Target, an HTH cro/C1-type domain-containing protein from Novosphingobium: METAPTRYEALQQVAARFPSQQAMADAFGVSQPTIWRWLNQAKQIPPTFALLAESLTGISRHHLRPDIYPPEIPAAPARFCGVDHTGPLVAFNRGAALRDGASV

Starting antibody Fv, with heavy and light chains each numbered sequentially: VH: QVQLVQSGAEVKKPGSSVKVSCKASGYTFTIYEMHWVRQAPGQGLEWIGYIEPYDGYAEYNQNFKDKATITADESTNTAYMELSSLRSEDTAFYFCARSTFEFDYWGQGTTVTVSS VL: DIQLTQSPSSLSASVGDRVTMSCKSSQSVLWPFYNLNKLAWYQQKPGKAPKLLIYWASSLESGVPSRFSGSGSGTDFTLTISSLQPEDIATYYCHQFKNGNTFGGGTKLEIK

Here is the predicted structure of the unmutated complex.
Amino acid sequence: METAPTRYEALQQVAARFPSQQAMADAFGVSQPTIWRWLNQAKQIPPTFALLAESLTGISRHHLRPDIYPPEIPAAPARFCGVDHTGPLVAFNRGAALRDGASV
Amino acid sequence: QVQLVQSGAEVKKPGSSVKVSCKASGYTFTIYEMHWVRQAPGQGLEWIGYIEPYDGYAEYNQNFKDKATITADESTNTAYMELSSLRSEDTAFYFCARSTFEFDYWGQGTTVTVSS
Amino acid sequence: DIQLTQSPSSLSASVGDRVTMSCKSSQSVLWPFYNLNKLAWYQQKPGKAPKLLIYWASSLESGVPSRFSGSGSGTDFTLTISSLQPEDIATYYCHQFKNGNTFGGGTKLEIK
């Protein structure tokens, strides 16, 4: 039975989807030293970037930051998952809304 | 509702230090960055630096890295900025602002006056 | 370091006028992956904190009147007030968050 990855293992899985730390930095809109700091010092993704990381790589927000995004209860409609709308979702929704042409 | 409430006005002598607080409410404090911005009387806005409250990482405008120290206390949802070795040129309004990218909520500002 | 130059530094207009002001950056503020410009506009009234008006160069913040709009891309940006109102007396700042954080010098708007 596989165990869920740690926050650091999940972050490492995100990083593995990019050919370099610079490529990851470009996709996240941060500097390459910031990516290095996440991987080598913080050893977890910042809360503000968890949803973006999931969007870019498919690595679950629930593995990246289970402290912010507890394991999801199956069958709940997305609008009833209130935990993920308070912070990074707001920032990502602004970006996602612009990409999709929707506001809010 | 999101609110950022800053500490009151300060009058300080040159050479001393001051610590301004910014208490956050209405959101999860550890998710957002907290930034500090200076505005000298009649002048524009100048970015000082920021903190990531969840791990205490702070980063500074090069012009302020020997002047400002930014900290956060997760237990009280409060960010702090300390200015050291105050000079008359440090007389300004100081704002905290919440950020993920742009600065969407701002504190009311704290006046710091440095005079003999 | 990305510098922002706003012009004019001040302007005066009548109620109902269409008002435009400019913000130019020394380097592109474009985030190419999403085709988003990392630029915002703020309104600051005397004695008050800045208030966010526009983010991503052209997206209107919730609760901001629709007479405000932003446009531009890369290095050249414009804030427009389609029909100036008395309550729009303020100084307007642009802000880049592509690399660090930089504000323009501001455009002070007065009503004749």

All structures and binding effects here are computed, not measured, and may be mistaken.

## Mutant 1: light Y34W and S59L

Light Y34 grazes target A27, L52 and L56, while light S59 has no stable contact. Predicted affinity after Y34W and S59L is essentially unchanged, so the starting design remains the parent sequence. In a shifted pose, W34 hydrogen-bonds to the target A27 backbone and rests against L52 and L56, while L59 stays uninvolved. The patch appears to accommodate a larger ring without clear benefit.

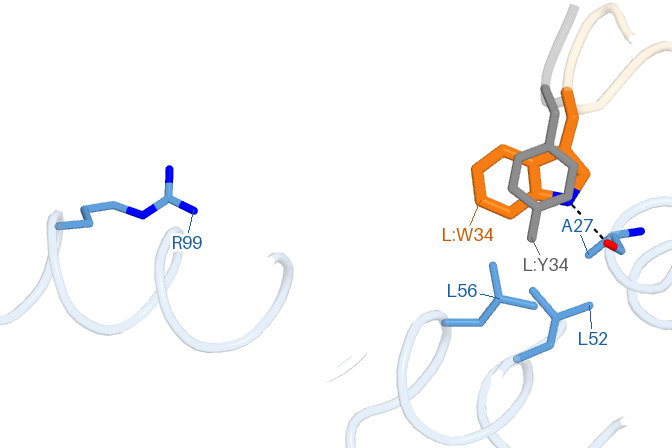
Light Y34W near target A27, L52 and L56, with the old side chain gray, the new one orange and target residues blue. Each close-up shows one of several predicted models, with close polar atoms joined by dashes; the discussion ignores those that don't recur across predictions.

## Mutant 2: heavy I31Q and Y57E

Heavy I31 lies against target P47 and I68, and heavy Y57 against target R37. From what the model says, I31Q with Y57E likely diminishes binding greatly, and both are dropped. The complex cannot be placed reliably. Glutamine may suit the nonpolar patch poorly, and glutamate, despite its complementary charge, offers the arginine no ring to lie on. Either could be responsible.

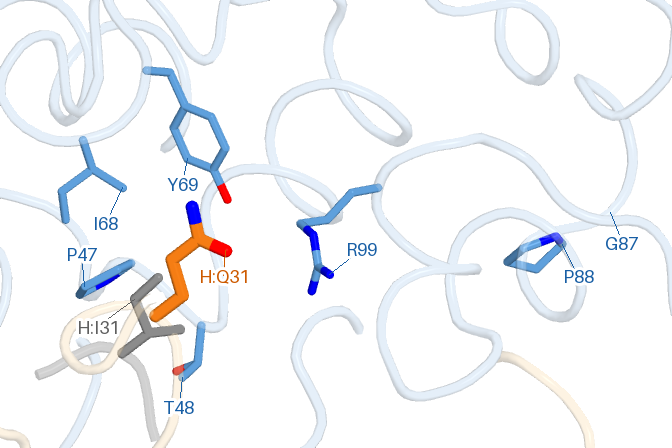
Heavy I31Q near target P47, T48 and I68.

## Mutant 3: light N99D and N101H

Neither light N99 nor light N101, both in CDR-L3, contacts the target consistently. For N99D with N101H, the computed call on binding is neutral, and the parent sequence stays. The pose moves, but neither new side chain finds a partner, which probably explains the lack of effect.

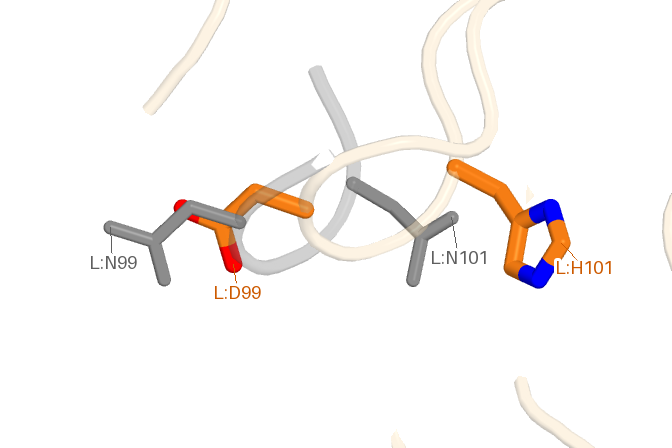
Light N99D and N101H, with no target residue near enough to draw.

## Mutant 4: light W31R and S59D

Light W31 hydrogen-bonds to the backbone of target D26 and covers F28 and G29, whereas light S59 has no regular partner. Predicted affinity after W31R and S59D is sharply reduced, and neither is kept. No dependable binding mode emerges. Losing the broad indole surface is the likelier cause, although the added charge at light 59 is not tested separately.

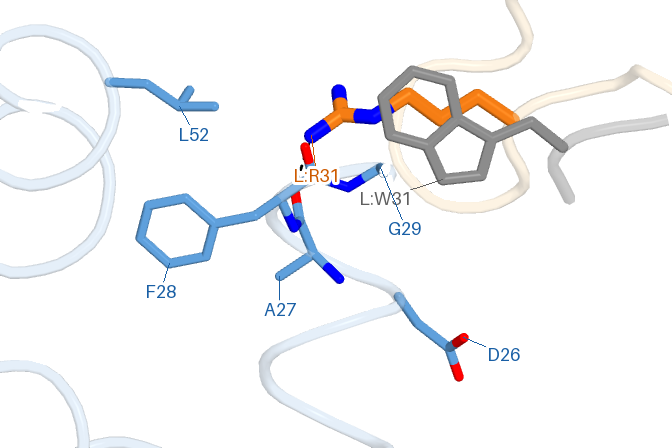
Light W31R beside target D26, A27, F28 and G29.

## Mutant 5: heavy E52D

Heavy E52 forms a salt bridge with target R37. The model suggests that E52D likely diminishes binding, so glutamate stays. The mutant's placement is uncertain. Aspartate keeps the charge but is one methylene shorter, so the bridge plausibly depends on reach as well as charge.

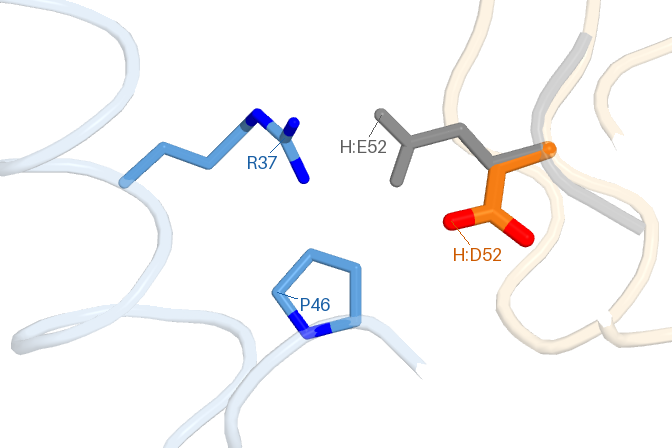
Heavy E52D, overlaid on the parent pose, near target R37 and P46.

## Mutant 6: heavy T28K and Y57I

Heavy T28 makes no lasting contact, while heavy Y57 leans on target R37. Evaluated for their effect on binding, T28K and Y57I together are predicted to be unfavorable and are set aside. The model settles on no clear arrangement. As in mutant 2, removing the ring beside the arginine may be costly, but a second change clouds both comparisons.

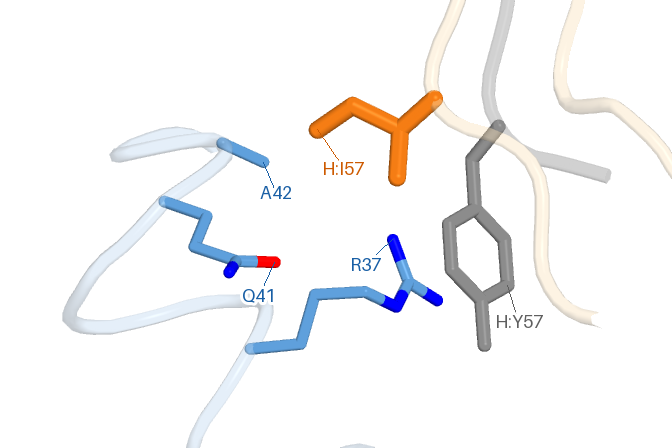
Heavy Y57I near target R37, Q41 and A42.

## Mutant 7: heavy I31W

Heavy I31, which meets target P47 and I68, is here changed alone. Predicted affinity after I31W is reduced, and the parent sequence is retained. No reliable structure is obtained. Tryptophan is also largely nonpolar, so the site seems to select for size and shape as well as hydrophobicity.

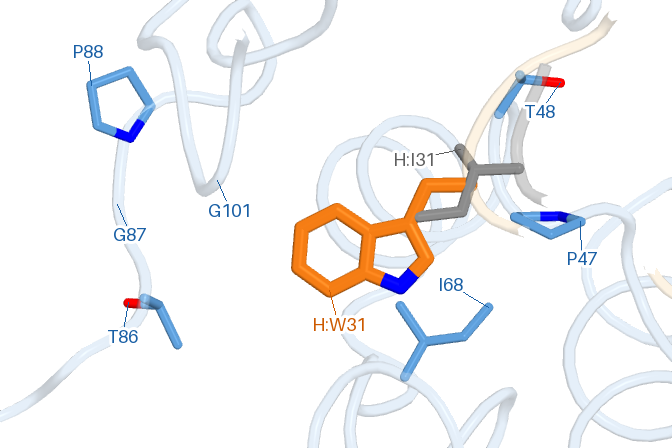
Heavy I31W near target P47, T48, I68 and P88.

## Mutant 8: heavy Y32P and light K38L

Heavy Y32 brushes target T48, and light K38 donates a hydrogen bond to the backbone of target G29. According to the model, Y32P with K38L likely weakens binding, so neither is carried forward. The bound geometry is unresolved. Leucine cannot supply the lysine's hydrogen bond, and proline may distort CDR-H1, but their contributions cannot be separated.

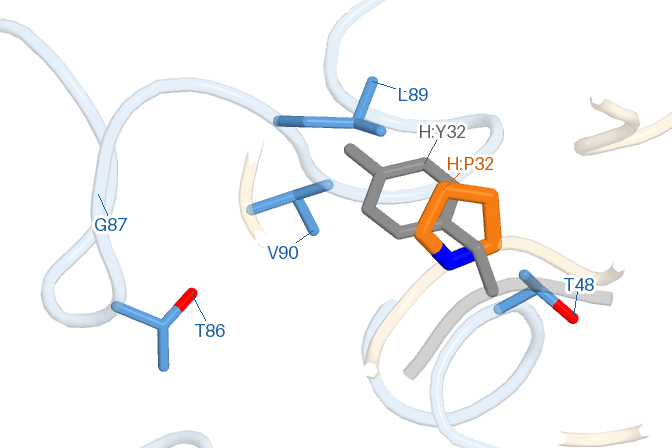
Heavy Y32P near target T48, G87 and V90.

## Mutant 9: light W31F

Light W31 engages target D26 through a backbone hydrogen bond and lies over F28 and G29. For W31F, the computed call on binding is unfavorable, and tryptophan stays. The model gives no trustworthy pose. Phenylalanine is smaller and lacks the indole NH, while arginine in mutant 4 has donors but no ring, suggesting that the site needs both features.

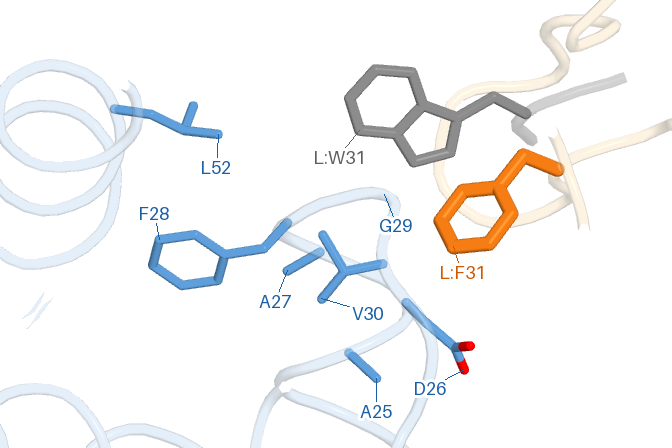
Light W31F beside target D26, F28, G29 and L52.

## Mutant 10: heavy T30I

Heavy T30 makes only glancing contact with target P47. Predicted affinity after T30I is improved, and this mutant becomes the parent sequence. The pose adjusts, I30 settles against target I68, and neighboring heavy I31 gains a backbone hydrogen bond to target T48. Replacing a hydroxyl with hydrocarbon probably extends the nonpolar contact and helps seat the loop.

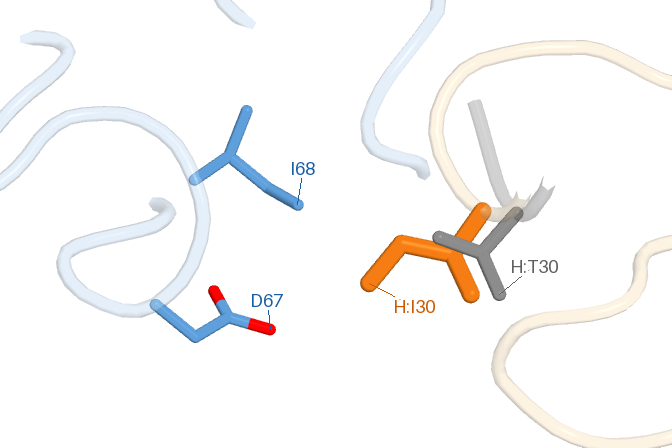
Heavy T30I near target D67 and I68.

## Mutant 11: heavy Y54F

Heavy Y54 rests on target Q44, P46 and P47. From what the model says, Y54F likely enhances binding, and it joins T30I in the parent sequence. F54 keeps the same partners in a shifted pose, so the contacts alone do not explain the gain. The ring may sit more easily on the prolines without a hydroxyl that needs water or a hydrogen-bond partner.

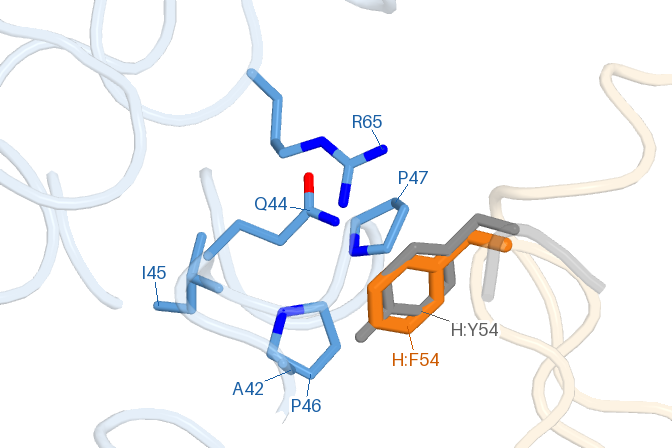
Heavy Y54F near target Q44, P46, P47 and R65.

## Mutant 12: heavy E33M and E102Y

Neither heavy E33 nor heavy E102 has a stable contact in the current parent sequence, although E102 pairs with target R94 in the starting design. For E33M with E102Y, the predicted effect on binding is favorable, and both are carried forward.

M33 now meets target T48 and F49, and Y102 meets target A91. As the pose moves, heavy I30 takes over target P47 from heavy I31, and light Y34 loses contact with target F92. Exchanging unpaired charges for side chains that cover nonpolar surface probably helps, though neither change can be credited alone.

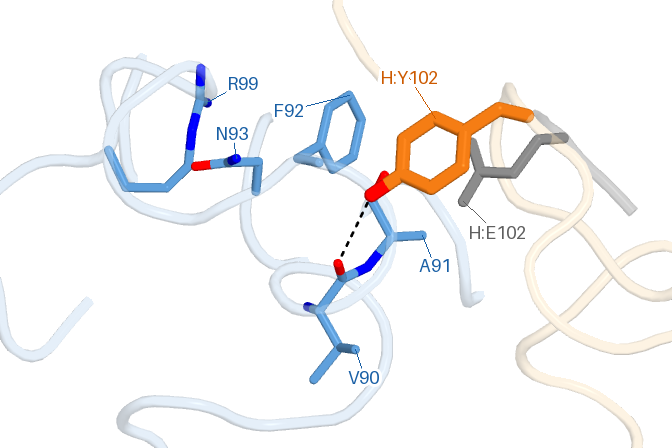
Heavy E102Y near target V90, A91 and F92.

## Mutant 13: heavy I31D

Heavy I31 now touches target I68 and hydrogen-bonds through its backbone to target T48. Predicted affinity after I31D is greatly reduced, so isoleucine stays. The mutant has no well-defined placement. Aspartate could in principle keep the backbone bond, so the likelier problem is a charge pressed against nonpolar surface.

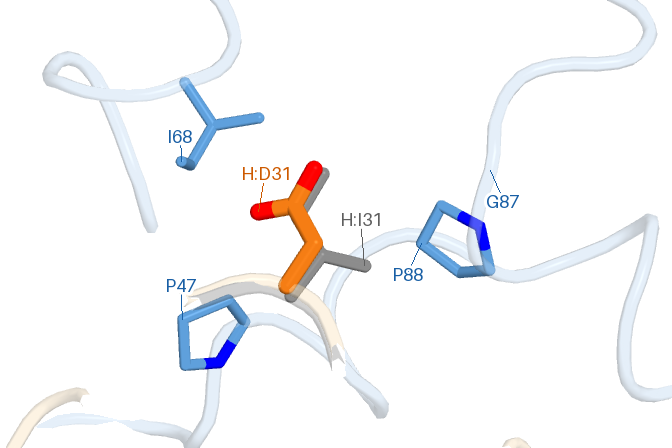
Heavy I31D, overlaid on the parent pose, near target P47, I68 and P88.

## Mutant 14: heavy Y50G

Heavy Y50 only skims target R37. The model indicates that Y50G likely diminishes binding, and it is not adopted. The pose shifts, and G50 has no consistent contact. So small a lost contact hardly explains the result, but the tyrosine may also support the surrounding loops.

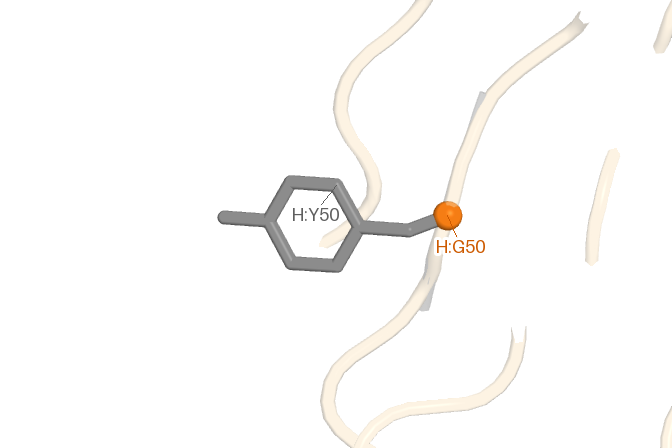
Heavy Y50G, with the parent overlaid on the new pose and no target residue near enough to draw.

## Mutant 15: heavy F54Y

Heavy F54 spans target Q44, P46 and P47, and this change restores the original tyrosine. For F54Y, the computed call on binding is unfavorable, so phenylalanine remains. Y54 keeps target P47 and reaches R65 but gives up Q44 and P46. This agrees with mutant 11 and suggests that the hydroxyl compromises the ring's fit.

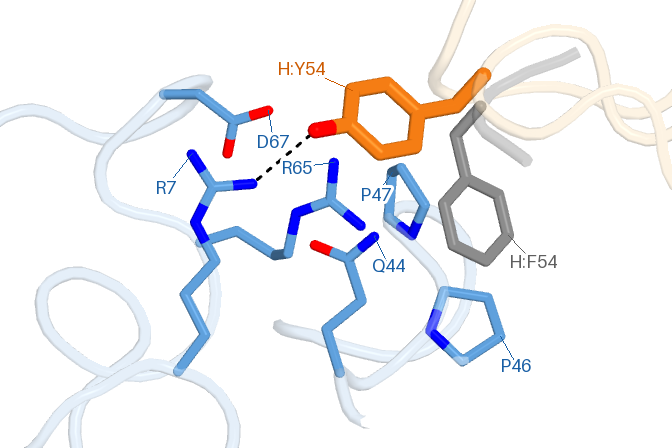
Heavy F54Y near target Q44, P46, P47 and R65.

## Mutant 16: heavy I31F and light Y34K

Heavy I31 contacts target T48 and I68, while light Y34 now hydrogen-bonds to the backbone of target A27 and lies against target L98. Predicted affinity after I31F and Y34K is strongly reduced, and both are discarded.

The antibody adopts a different pose, in which F31 touches target P47 and I68 without the T48 hydrogen bond, and K34 has no steady partner. An oversized ring at heavy 31 and a charge in place of the ring at light 34 could each contribute.

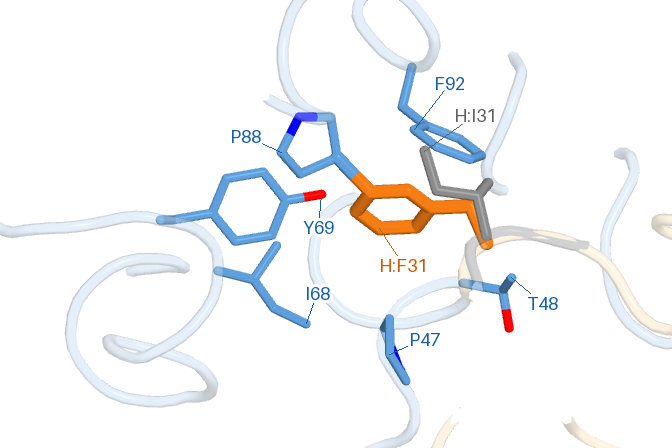
Heavy I31F near target P47, T48 and I68, with the parent overlaid on the new pose.

## Mutant 17: heavy I30L and Y32N

Heavy I30 sits against target P47 and I68, and heavy Y32 against target G87. By the model's account, I30L with Y32N likely diminishes binding, and the parent sequence stands. L30 retains only target I68, and N32 just grazes target T48. With the accompanying movement, heavy F54 loses target Q44 and heavy F101 loses target F92. Altered branching or the missing ring may loosen the fit beyond CDR-H1 itself.

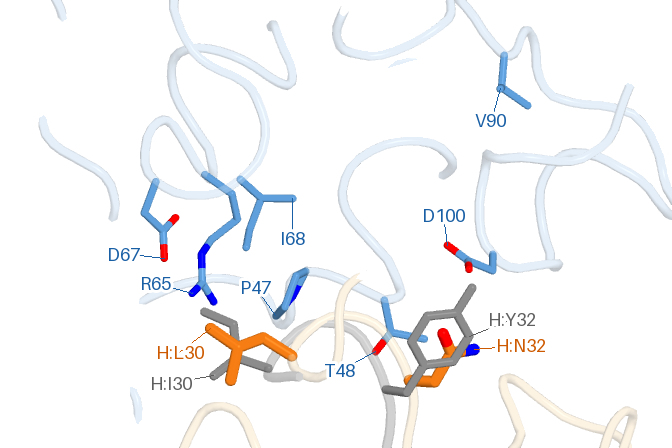
Heavy I30L and Y32N near target P47, T48 and I68.

## Mutant 18: heavy F101Y and light Y34F

Heavy F101 contacts target F49 and F92, while light Y34 bonds to the target A27 backbone and touches target L98. For F101Y with Y34F, the predicted effect on binding is favorable, and both are kept.

In the adjusted pose, Y101 retains target F49 and hydrogen-bonds to the backbone of target F28. F34 trades its earlier contacts for target L52 and F92. The pair appears to add a hydroxyl where an acceptor is available and remove one where nonpolar contact can substitute, although neither change is tested alone.

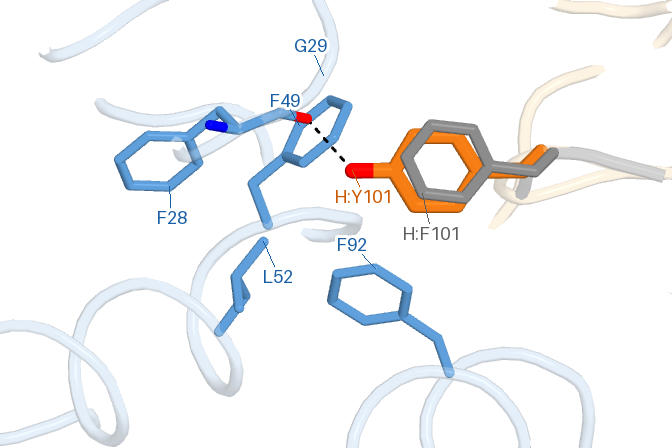
Heavy F101Y near target F28, G29, F49 and F92.

## Final design and target preferences

Mutant 18 is the best design overall and is predicted to bind far better than the start, with a confidently modelled interface. It carries heavy T30I, E33M, Y54F, F101Y and E102Y, together with light Y34F.

Final sequence: VH: QVQLVQSGAEVKKPGSSVKVSCKASGYTFIIYMMHWVRQAPGQGLEWIGYIEPFDGYAEYNQNFKDKATITADESTNTAYMELSSLRSEDTAFYFCARSTYYFDYWGQGTTVTVSS VL: DIQLTQSPSSLSASVGDRVTMSCKSSQSVLWPFFNLNKLAWYQQKPGKAPKLLIYWASSLESGVPSRFSGSGSGTDFTLTISSLQPEDIATYYCHQFKNGNTFGGGTKLEIK

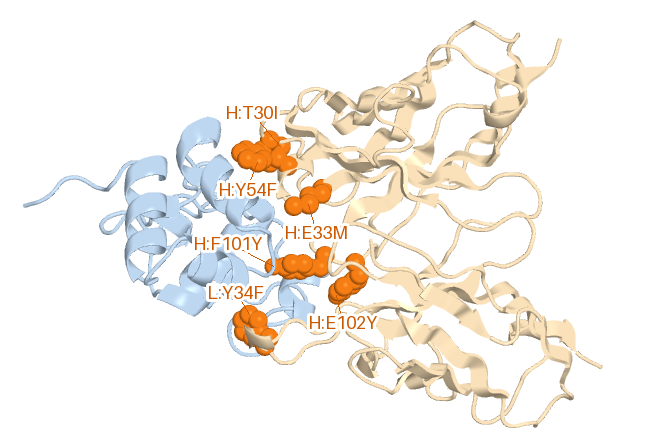
The final complex, with the target pale blue, the antibody pale orange and side chains that differ from the start as orange spheres.

The predictions favor closely fitted nonpolar side chains over target P46, P47, F49 and I68. These are isoleucine at heavy 30 and 31, phenylalanine at heavy 54 and, less certainly, methionine at heavy 33. Heavy T100 and the backbone of heavy I31 engage target T48. At target R37, the favored partners are glutamate at heavy 52 and probably an aromatic ring at heavy 57.

The exposed backbone from target D26 to G29 suits hydrogen-bond donors, supplied by light W31, light K38 and heavy Y101. Nearby, the rings of light F33 and F34 cover target A27, L52, L56 and F92. Heavy Y102 is not among the final contacts, so its role is uncertain, and the starting contacts with target R94 do not persist.

The predictions argue against charge or a bulky ring at heavy 31, a shorter acid at heavy 52, a hydroxyl on the heavy 54 ring, glycine at heavy 50 and loss of the indole at light 31. Paired changes also suggest caution in removing the rings at heavy 32, heavy 57 and light 34, or the lysine at light 38.